Mutating an antibody Fv against glycine cleavage system H protein

The target was the H protein of the glycine cleavage system from Devosia aurantiaca, a small carrier that shuttles reaction intermediates on a lipoyl group.

Target sequence: MTTKFTQDHEYIRIEGSTGIVGITNYAQEQLGDIVFVELPAVGTVLKKGDEAAVVESVKAASEIYAPVSGEVVEVNSLLTDAPGTLNSDAENTGWMFKIAISEASEIEKLLDADGYAELTL

The binder was an antibody Fv with this starting sequence: VH: EVKLVESGGGLVKPGGSLKLSCTASGITLTHSYVSWVRQIPEKRLEWVASINSRGTTYYPDSVKGRFTISRDNVRNILYLQMSSLRSEDTALYYCARSIRLSYWGQGTLVTVSS VL: DIVMTQAAFSNPVTLGTSASISCRSTKSILQGSLFKRLYWYLQKPGQSPQLLIYQVSFRFSGVPDRFSSSGSGTDFTLRISRVEAEDVGVYYCAQNHENMYTFGGGTKLEIK

Modelled complex:
């Protein structure tokens, strides 16, 4: 199981041909209290960098961009009812959506954990 | 391919009203951040309205109280209702999608003149 | 309101050389590393604006790597290396602090 990161503070956890996408703990700390999450529809086809979701905190709205190309196969409906889950557990129970990866070569261009840690210094 | 198309522009007298529409293909306007931006030819861009994914609206002082942005999520149509129009509202009106304004239409011309 | 200021014209450049376009805001638009809501757009003759750069320094999809941007606080710079004829147009900076966009007046890139 491999976790990769974008420069926009998204993570993708790779499980076979499926990626589990969310925001990093660093991102939720910078956003503050999250009050609203808009998730993509299941079946949505995304290209890398497309606007996939919206997270709104008390400070501002932020767009979440697709880390890789693929089709949305599952969304975490808990976040609709309990958006604060992103603040308490962004990287586990706060996952946002699952994507069936269509371009596996795009994964290799993402940051690993060390590269992402340097981004947040 | 993402495409935004504005319509509803035209000639209107000062004090009049117009309702602009924006439709999209290849992307939705529902539950997203969408904006109207206008441009007087050979002049600067001026933002005039936004609506976020929750339906919260934002306006600059220059149009607040006169313009209303709204969205029909079922039909995937964005609107700009303009009222009490003035000559300085004459411009090409674009719709643009996302916070970073990643996609723009070609604009619809509004002319406010006697 | 946050006013974004740009010179109306760049210094004319020879094709293949570098150009820089400056943008200054009347207020700091910093909101931590995540929310640096400073953008650059290009409007080519007869076309709608197109996004080049978002969040100060990130290139939008399809934008060549000869475009780069940097800055902080109130001062921002767009750099174009190896200027090409297709780069002709007006470059706008914009900010969206507190969900209120303001645009610079635009800088026209001229080729010698």
């Amino acid at each position: 199981m491999t976790t990769k990161f974008t420069q926009d503070h998204e993570y993708i956890r790779i499980e076979g041909s499926t990626g589990i996408v969310g925001i990093t703990n660093y991102a939720q700390e910078q956003l503050g209290d999250i009050v609203f999450v808009e998730l993509p529809a299941v079946g949505t086809v995304l290209k890398k960098g497309d606007e996939a979701a919206v997270v709104e905190s008390v400070k501002a709205a932020s767009e979440i961009y697709a880390p890789v190309s693929g089709e949305v196969v599952e969304v975490n409906s808990l976040l609709t009812d309990a958006p604060g889950t992103l603040n308490s557990d962004a990287e586990n129970t706060g996952w946002m959506f699952k994507i069936a990866i269509s371009e596996a070569s795009e994964i290799e261009k993402l940051l690993d954990a060390d590269g992402y840690a340097e981004l947040t210094l | 391919e993402v495409k935004l198309v504005e319509s509803g522009g035209g000639l209107v007298k000062p004090g009049g009203s117009l309702k602009l529409s924006c439709t999209a293909s290849g992307i939705t306007l529902t539950h997203s951040y969408v904006s109207w931006v206008r441009q007087i030819p050979e002049k600067r861009l001026e933002w005039v309205a936004s609506i976020n994914s929750r339906g919260t609206t934002y306006y600059p002082d220059s149009v607040k109280g006169r313009f209303t942005i709204s969205r029909d999520n079922v039909r995937n149509i964005l609107y700009l209702q303009m009222s009490s129009l003035r000559s300085e509202d004459t411009a090409l009106y674009y719709c643009a999608r996302s916070i970073r304004l990643s996609y723009w239409g070609q604009g619809t011309l509004v002319t406010v003149s006697s | 309101d946050i006013v974004m200021t740009q010179a109306a014209f760049s210094n004319p450049v020879t094709l293949g050389t570098s150009a820089s376009i400056s943008c200054r805001s009347t207020k700091s638009i910093l909101q931590g590393s995540l929310f640096k809501r400073l953008y650059w757009y290009l409007q080519k003759p007869g076309q709608s604006p197109q996004l080049l750069i978002y969040q100060v320094s990130f290139r939008f999809s399809g934008v060549p790597d000869r475009f780069s941007s940097s800055g902080s606080g109130t001062d921002f710079t767009l750099r174009i290396s190896r200027v090409e004829a297709e780069d002709v147009g007006v470059y706008y900076c914009a900010q969206n602090h507190e969900n209120m966009y303001t645009f610079g007046g635009g800088t026209k890139l001229e080729i010698k």

The site lay largely on strands, where the target's acidic Glu38, Glu56 and Glu63 mixed with Phe36, Val54, Ala61 and Tyr65. It extended to the loop residues Asp8 and Glu51 and to a helix carrying Ala27, Gln30 and Leu31. Binder residues are prefixed H: for the heavy chain or L: for the light chain, and target residues have no prefix. Numbering is sequential along each chain and follows no antibody scheme. Binding was never measured, and every structure and outcome here came from a predictive model.

1. H:N52L was predicted to strengthen binding greatly over the starting design. The asparagine in CDR-H2 had only grazed Glu56, whereas leucine packed against both Glu56 and Ala61. Its neighbours H:Ser53 and H:Arg54 also gained backbone hydrogen bonds to Glu56. A nonpolar side chain of similar size probably fitted better between the alanine methyl and the glutamate's carbon stem, settling the loop against the target. This variant became the parent sequence.

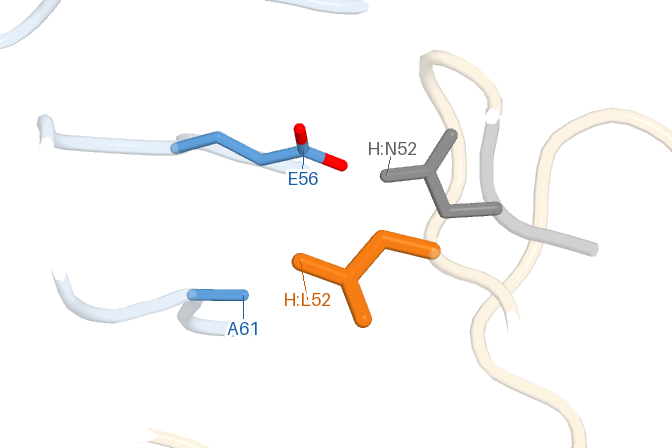
H:N52L is shown beside Glu56 and Ala61, with the old side chain in gray, the new one in orange and target residues in blue. These views use one predicted model apiece and draw its polar contacts as dashes; a bond that most other predictions lack is treated as absent in the text.

2. H:R54K scored below the parent sequence. Lysine preserved this CDR-H2 position's packing on Phe36 and Glu56 and its backbone hydrogen bond, but lost the salt bridge to Glu56. A few new light-chain contacts did not compensate. Positive charge alone seemed insufficient, perhaps because the bridge needed arginine's longer reach and broad guanidinium group.

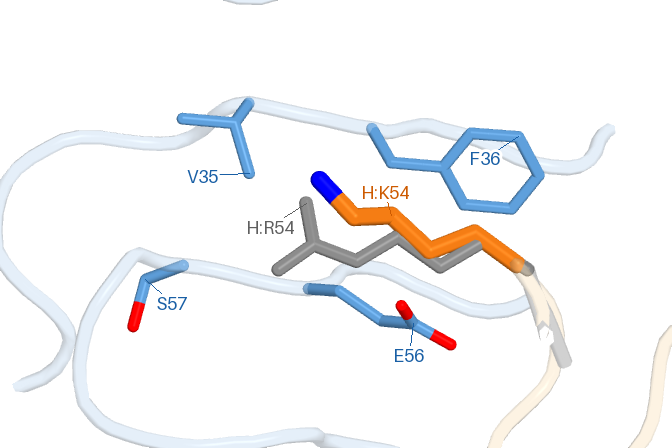
H:R54K is shown with target residues Val35, Phe36, Glu56 and Ser57.

3. With H:R54L, the modelled interface deteriorated. Leucine still lay against Phe36 and Glu56 and kept the backbone hydrogen bond, but it could not form a salt bridge. Nearby, H:Ser53 lost its contact with Val54, and H:His31 shifted from Glu38 to Phe36. Hydrophobic packing apparently could not stand in for the charge pair.

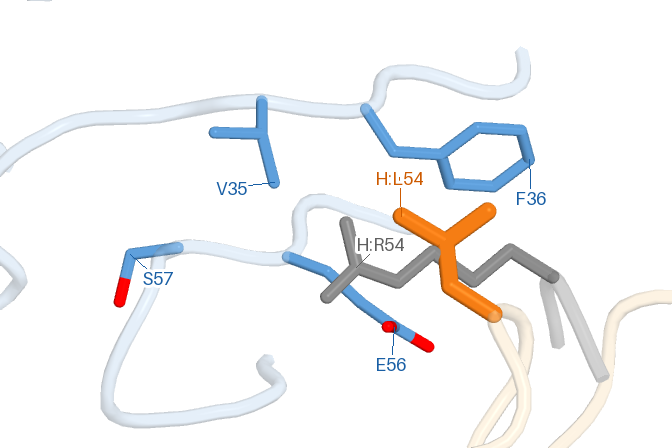
H:R54L is shown near Phe36 and Glu56 of the target.

4. H:L52F was predicted to weaken binding. Phenylalanine retained the contact with Ala61 but gave up the one with Glu56, and a new hydrogen bond from H:Arg100 to Tyr65 did not offset the change. Since both side chains are nonpolar, leucine's advantage probably lay in its smaller, branched shape.

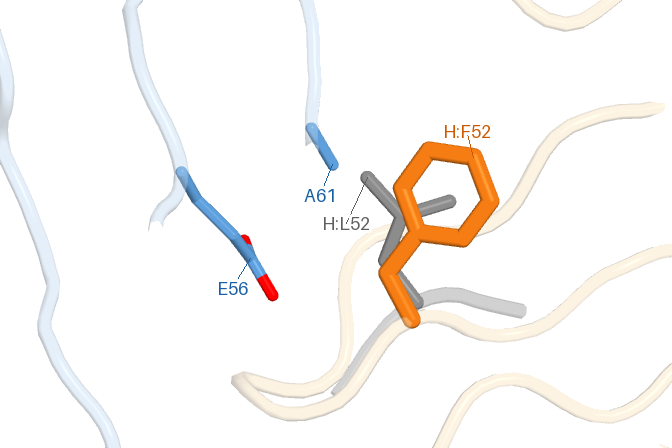
H:L52F is shown with Glu56 and Ala61.

5. The CDR-H3 pair H:I99Q and H:R100H scored far below the parent sequence. H:Ile99 had rested on Ala61, Ser62 and Glu63, with a backbone hydrogen bond to Glu63, while H:Arg100 had lain against Tyr65. The variant could not be placed reliably on the target, so its contacts were unknown and neither mutation could be blamed individually.

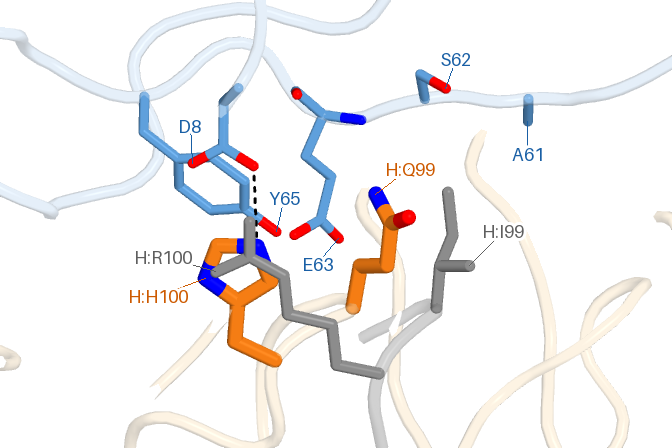
H:I99Q and H:R100H are shown with Asp8, Ala61, Ser62, Glu63 and Tyr65.

6. L:F35T left predicted binding essentially unchanged. In this parent, the CDR-L1 phenylalanine only brushed Ser62. Threonine made no persistent target contact, while the adjacent L:Leu34 picked up packing on Tyr26. With the ring so lightly engaged, there was probably little to lose. The mutation was not carried forward.

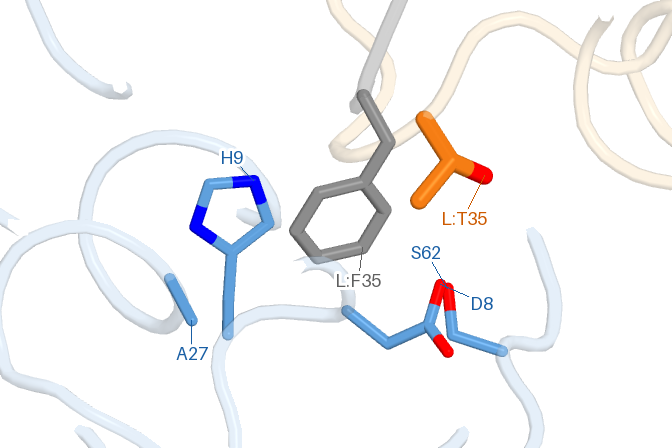
L:F35T is shown with Asp8, His9, Ala27 and Ser62.

7. The mutation H:R54Y made the modelled interface deteriorate sharply. Tyrosine kept the Phe36 contact and the backbone hydrogen bond, but lost both packing and the salt bridge with Glu56. H:Ser53 also came away from Val54, and added light-chain contacts did not rescue the variant. Lysine, leucine and tyrosine had all lost the salt bridge, which suggested that it was arginine's key contribution.

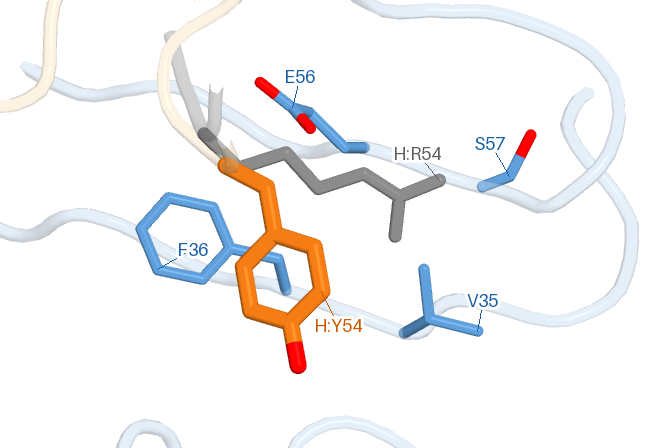
H:R54Y is shown alongside Val35, Phe36, Glu56 and Ser57.

8. Together, H:S98N and L:S33N scored above the parent sequence. In CDR-H3, asparagine packed against Glu63, which the shorter serine had scarcely reached. In CDR-L1, neither serine nor asparagine held a lasting target contact. The extra reach in the heavy chain was a plausible explanation, but the mutations were not tested separately. Both entered the parent sequence.

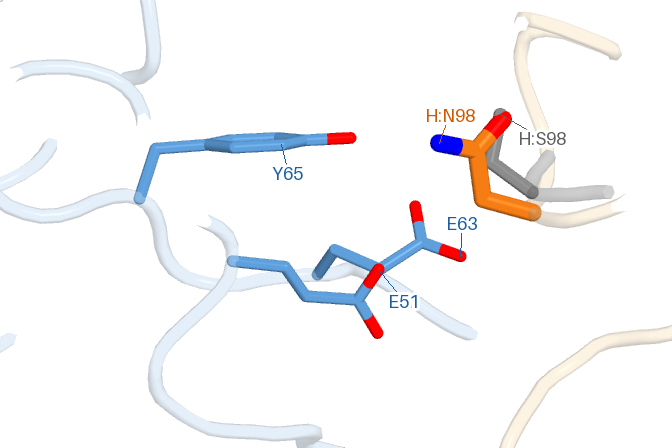
H:S98N is shown with Glu51, Glu63 and Tyr65.

9. Combining H:L52R with L:F58S was predicted to weaken binding severely. In the parent, H:Leu52 had packed against Glu56 and Ala61, and L:Phe58 in CDR-L2 against Gln7 and Leu119. No dependable binding geometry emerged for the variant. Arginine may have been too long for the leucine's niche despite the nearby negative charge, and serine removed an aromatic surface, but their effects could not be separated.

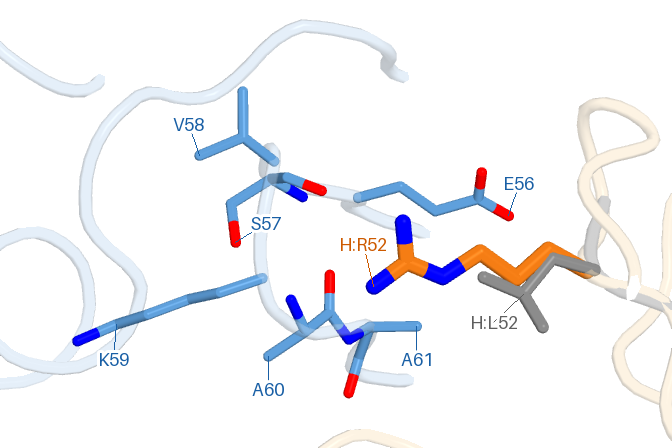
H:L52R is shown overlaid on the parent's pose, with the target stretch from Glu56 to Ala61.

10. H:H31F with L:F58I scored far below the parent sequence. The CDR-H1 histidine had rested on Glu38, and the light-chain phenylalanine on Gln7 and Leu119. The variant's placement was too uncertain for contacts to explain the result. Either a nonpolar ring beside a glutamate or the loss of the flat CDR-L2 ring could have contributed.

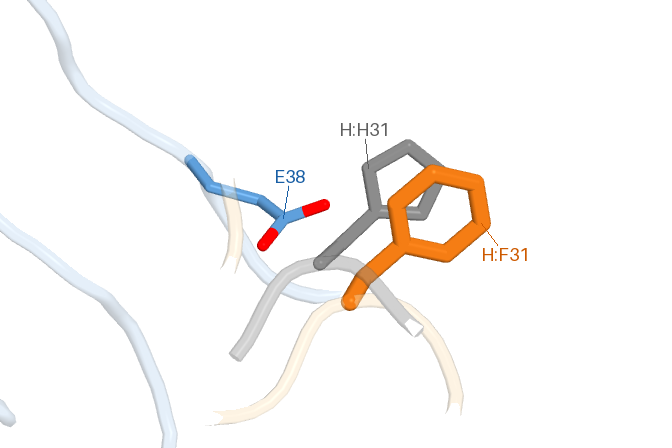
H:H31F is shown next to Glu38.

11. With H:I99T, the modelled interface improved. Threonine gave up isoleucine's packing on Ser62 but kept the contacts with Ala61 and Glu63 and the backbone hydrogen bond. It added a side-chain hydrogen bond to Glu63, and elsewhere L:Gln55 gained one to His9. Threonine is branched at the same carbon as isoleucine, so it probably preserved much of the fit while offering the carboxylate a hydroxyl partner. The mutation joined the parent sequence.

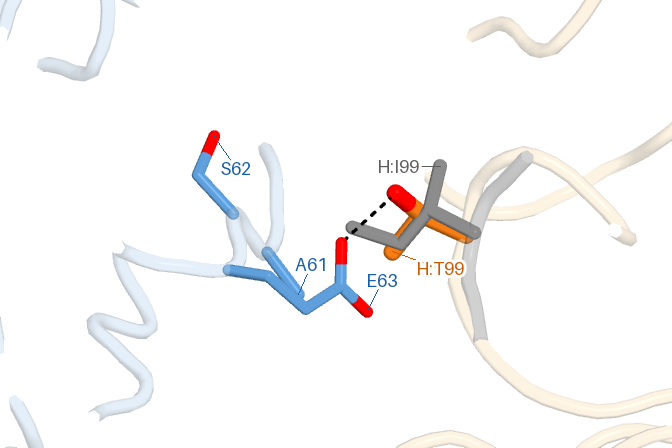
H:I99T is shown with Ala61, Ser62 and Glu63.

12. H:S53Q plus L:F35L was predicted to weaken binding. Glutamine stayed on Val54 and hydrogen-bonded to Glu63, but lost serine's backbone bond to Glu56. The H:Arg54 backbone bond and H:Leu52 packing at Glu56 went too, as did H:Asn98 packing on Glu63. L:Phe35 had by now settled against His9, Ala27, Gln30 and Leu31, whereas leucine merely skimmed His9 and Ser62, with L:Leu34 taking over at His9 and Ala27. Both regions lost contacts, so either mutation might have been responsible.

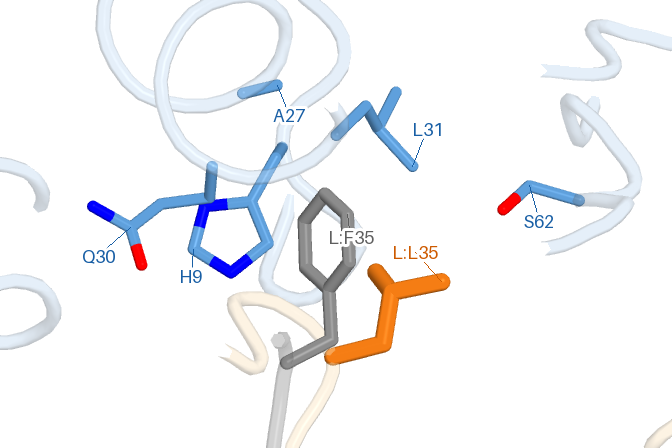
L:F35L is shown with His9, Ala27, Gln30, Leu31 and Ser62.

13. H:Y33W scored far below the parent sequence. Tryptophan packed on Ala61 as the CDR-H1 tyrosine had, but H:Thr99 lost its own contact with that alanine, while L:Gln55 gained a hydrogen bond to the Gln7 backbone. The larger ring may have crowded CDR-H3, although these modest changes did not fully explain so large a drop.

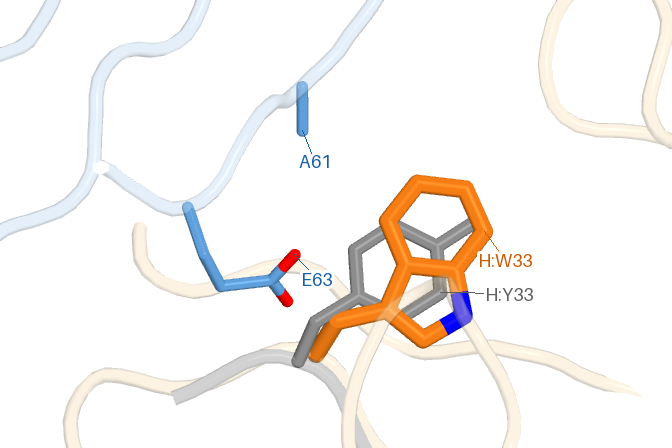
H:Y33W is shown with Ala61 and Glu63.

14. After H:N98M, the modelled interface deteriorated greatly. In this parent, asparagine had hydrogen-bonded to Glu51 as well as packing on Glu63. The methionine variant had no trustworthy placement from which to read contacts. Its longer side chain cannot donate a hydrogen bond and was probably a poor match for a position between two carboxylates.

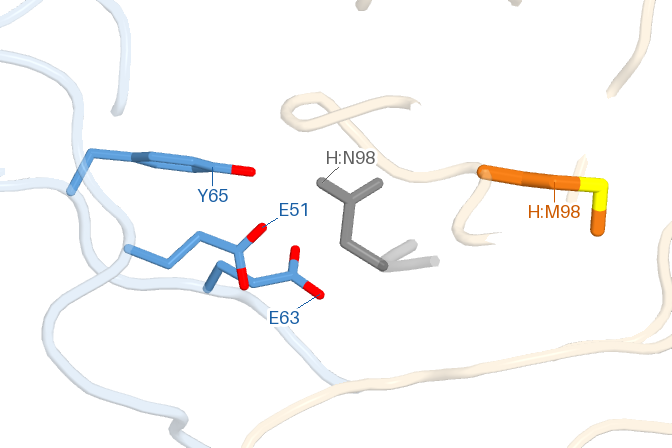
H:N98M is shown overlaid on the parent's pose, with Glu51, Glu63 and Tyr65.

The best design was variant 11, which carried H:N52L, H:S98N, H:I99T and L:S33N. It scored far above the starting design, and its interface was predicted with confidence.

Final sequence: VH: EVKLVESGGGLVKPGGSLKLSCTASGITLTHSYVSWVRQIPEKRLEWVASILSRGTTYYPDSVKGRFTISRDNVRNILYLQMSSLRSEDTALYYCARNTRLSYWGQGTLVTVSS VL: DIVMTQAAFSNPVTLGTSASISCRSTKSILQGNLFKRLYWYLQKPGQSPQLLIYQVSFRFSGVPDRFSSSGSGTDFTLRISRVEAEDVGVYYCAQNHENMYTFGGGTKLEIK

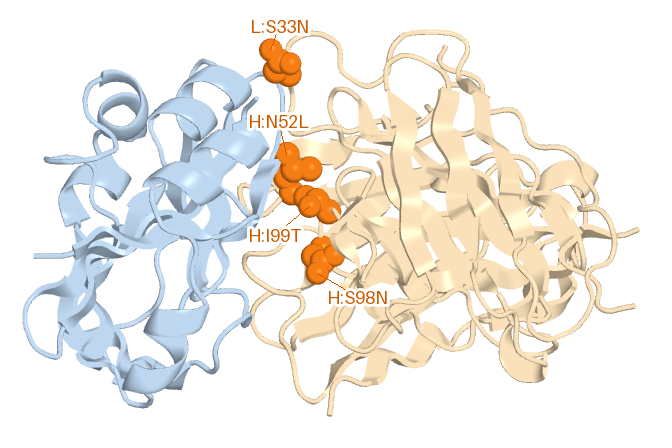
The final complex is shown with the target in pale blue, the binder in pale orange and the side chains that differ from the start as orange spheres.

Overall, the predictions favored a binder that gripped Glu56 with CDR-H2 and the Ala61 to Glu63 strand with CDR-H3. In CDR-H2, that meant a medium-sized aliphatic side chain, H:Leu52, backbone hydrogen bonds from H:Ser53 and H:Arg54, and the arginine's salt bridge. In CDR-H3, it meant compact hydrogen-bond donors, H:Asn98 and H:Thr99, flanked by H:Arg97 and H:Arg100 pairing with Glu51 and Asp8, respectively. The light chain added hydrogen bonds and aromatic packing, though the case for its rings was less firm: L:Phe35 was dispensable in an earlier parent, and L:Phe58 was only ever changed alongside another residue. The predictions disfavored replacing H:Arg54, even with lysine, putting bulkier rings in place of H:Leu52 or H:Tyr33 beside Ala61, and exchanging H:Asn98 for a long nonpolar side chain.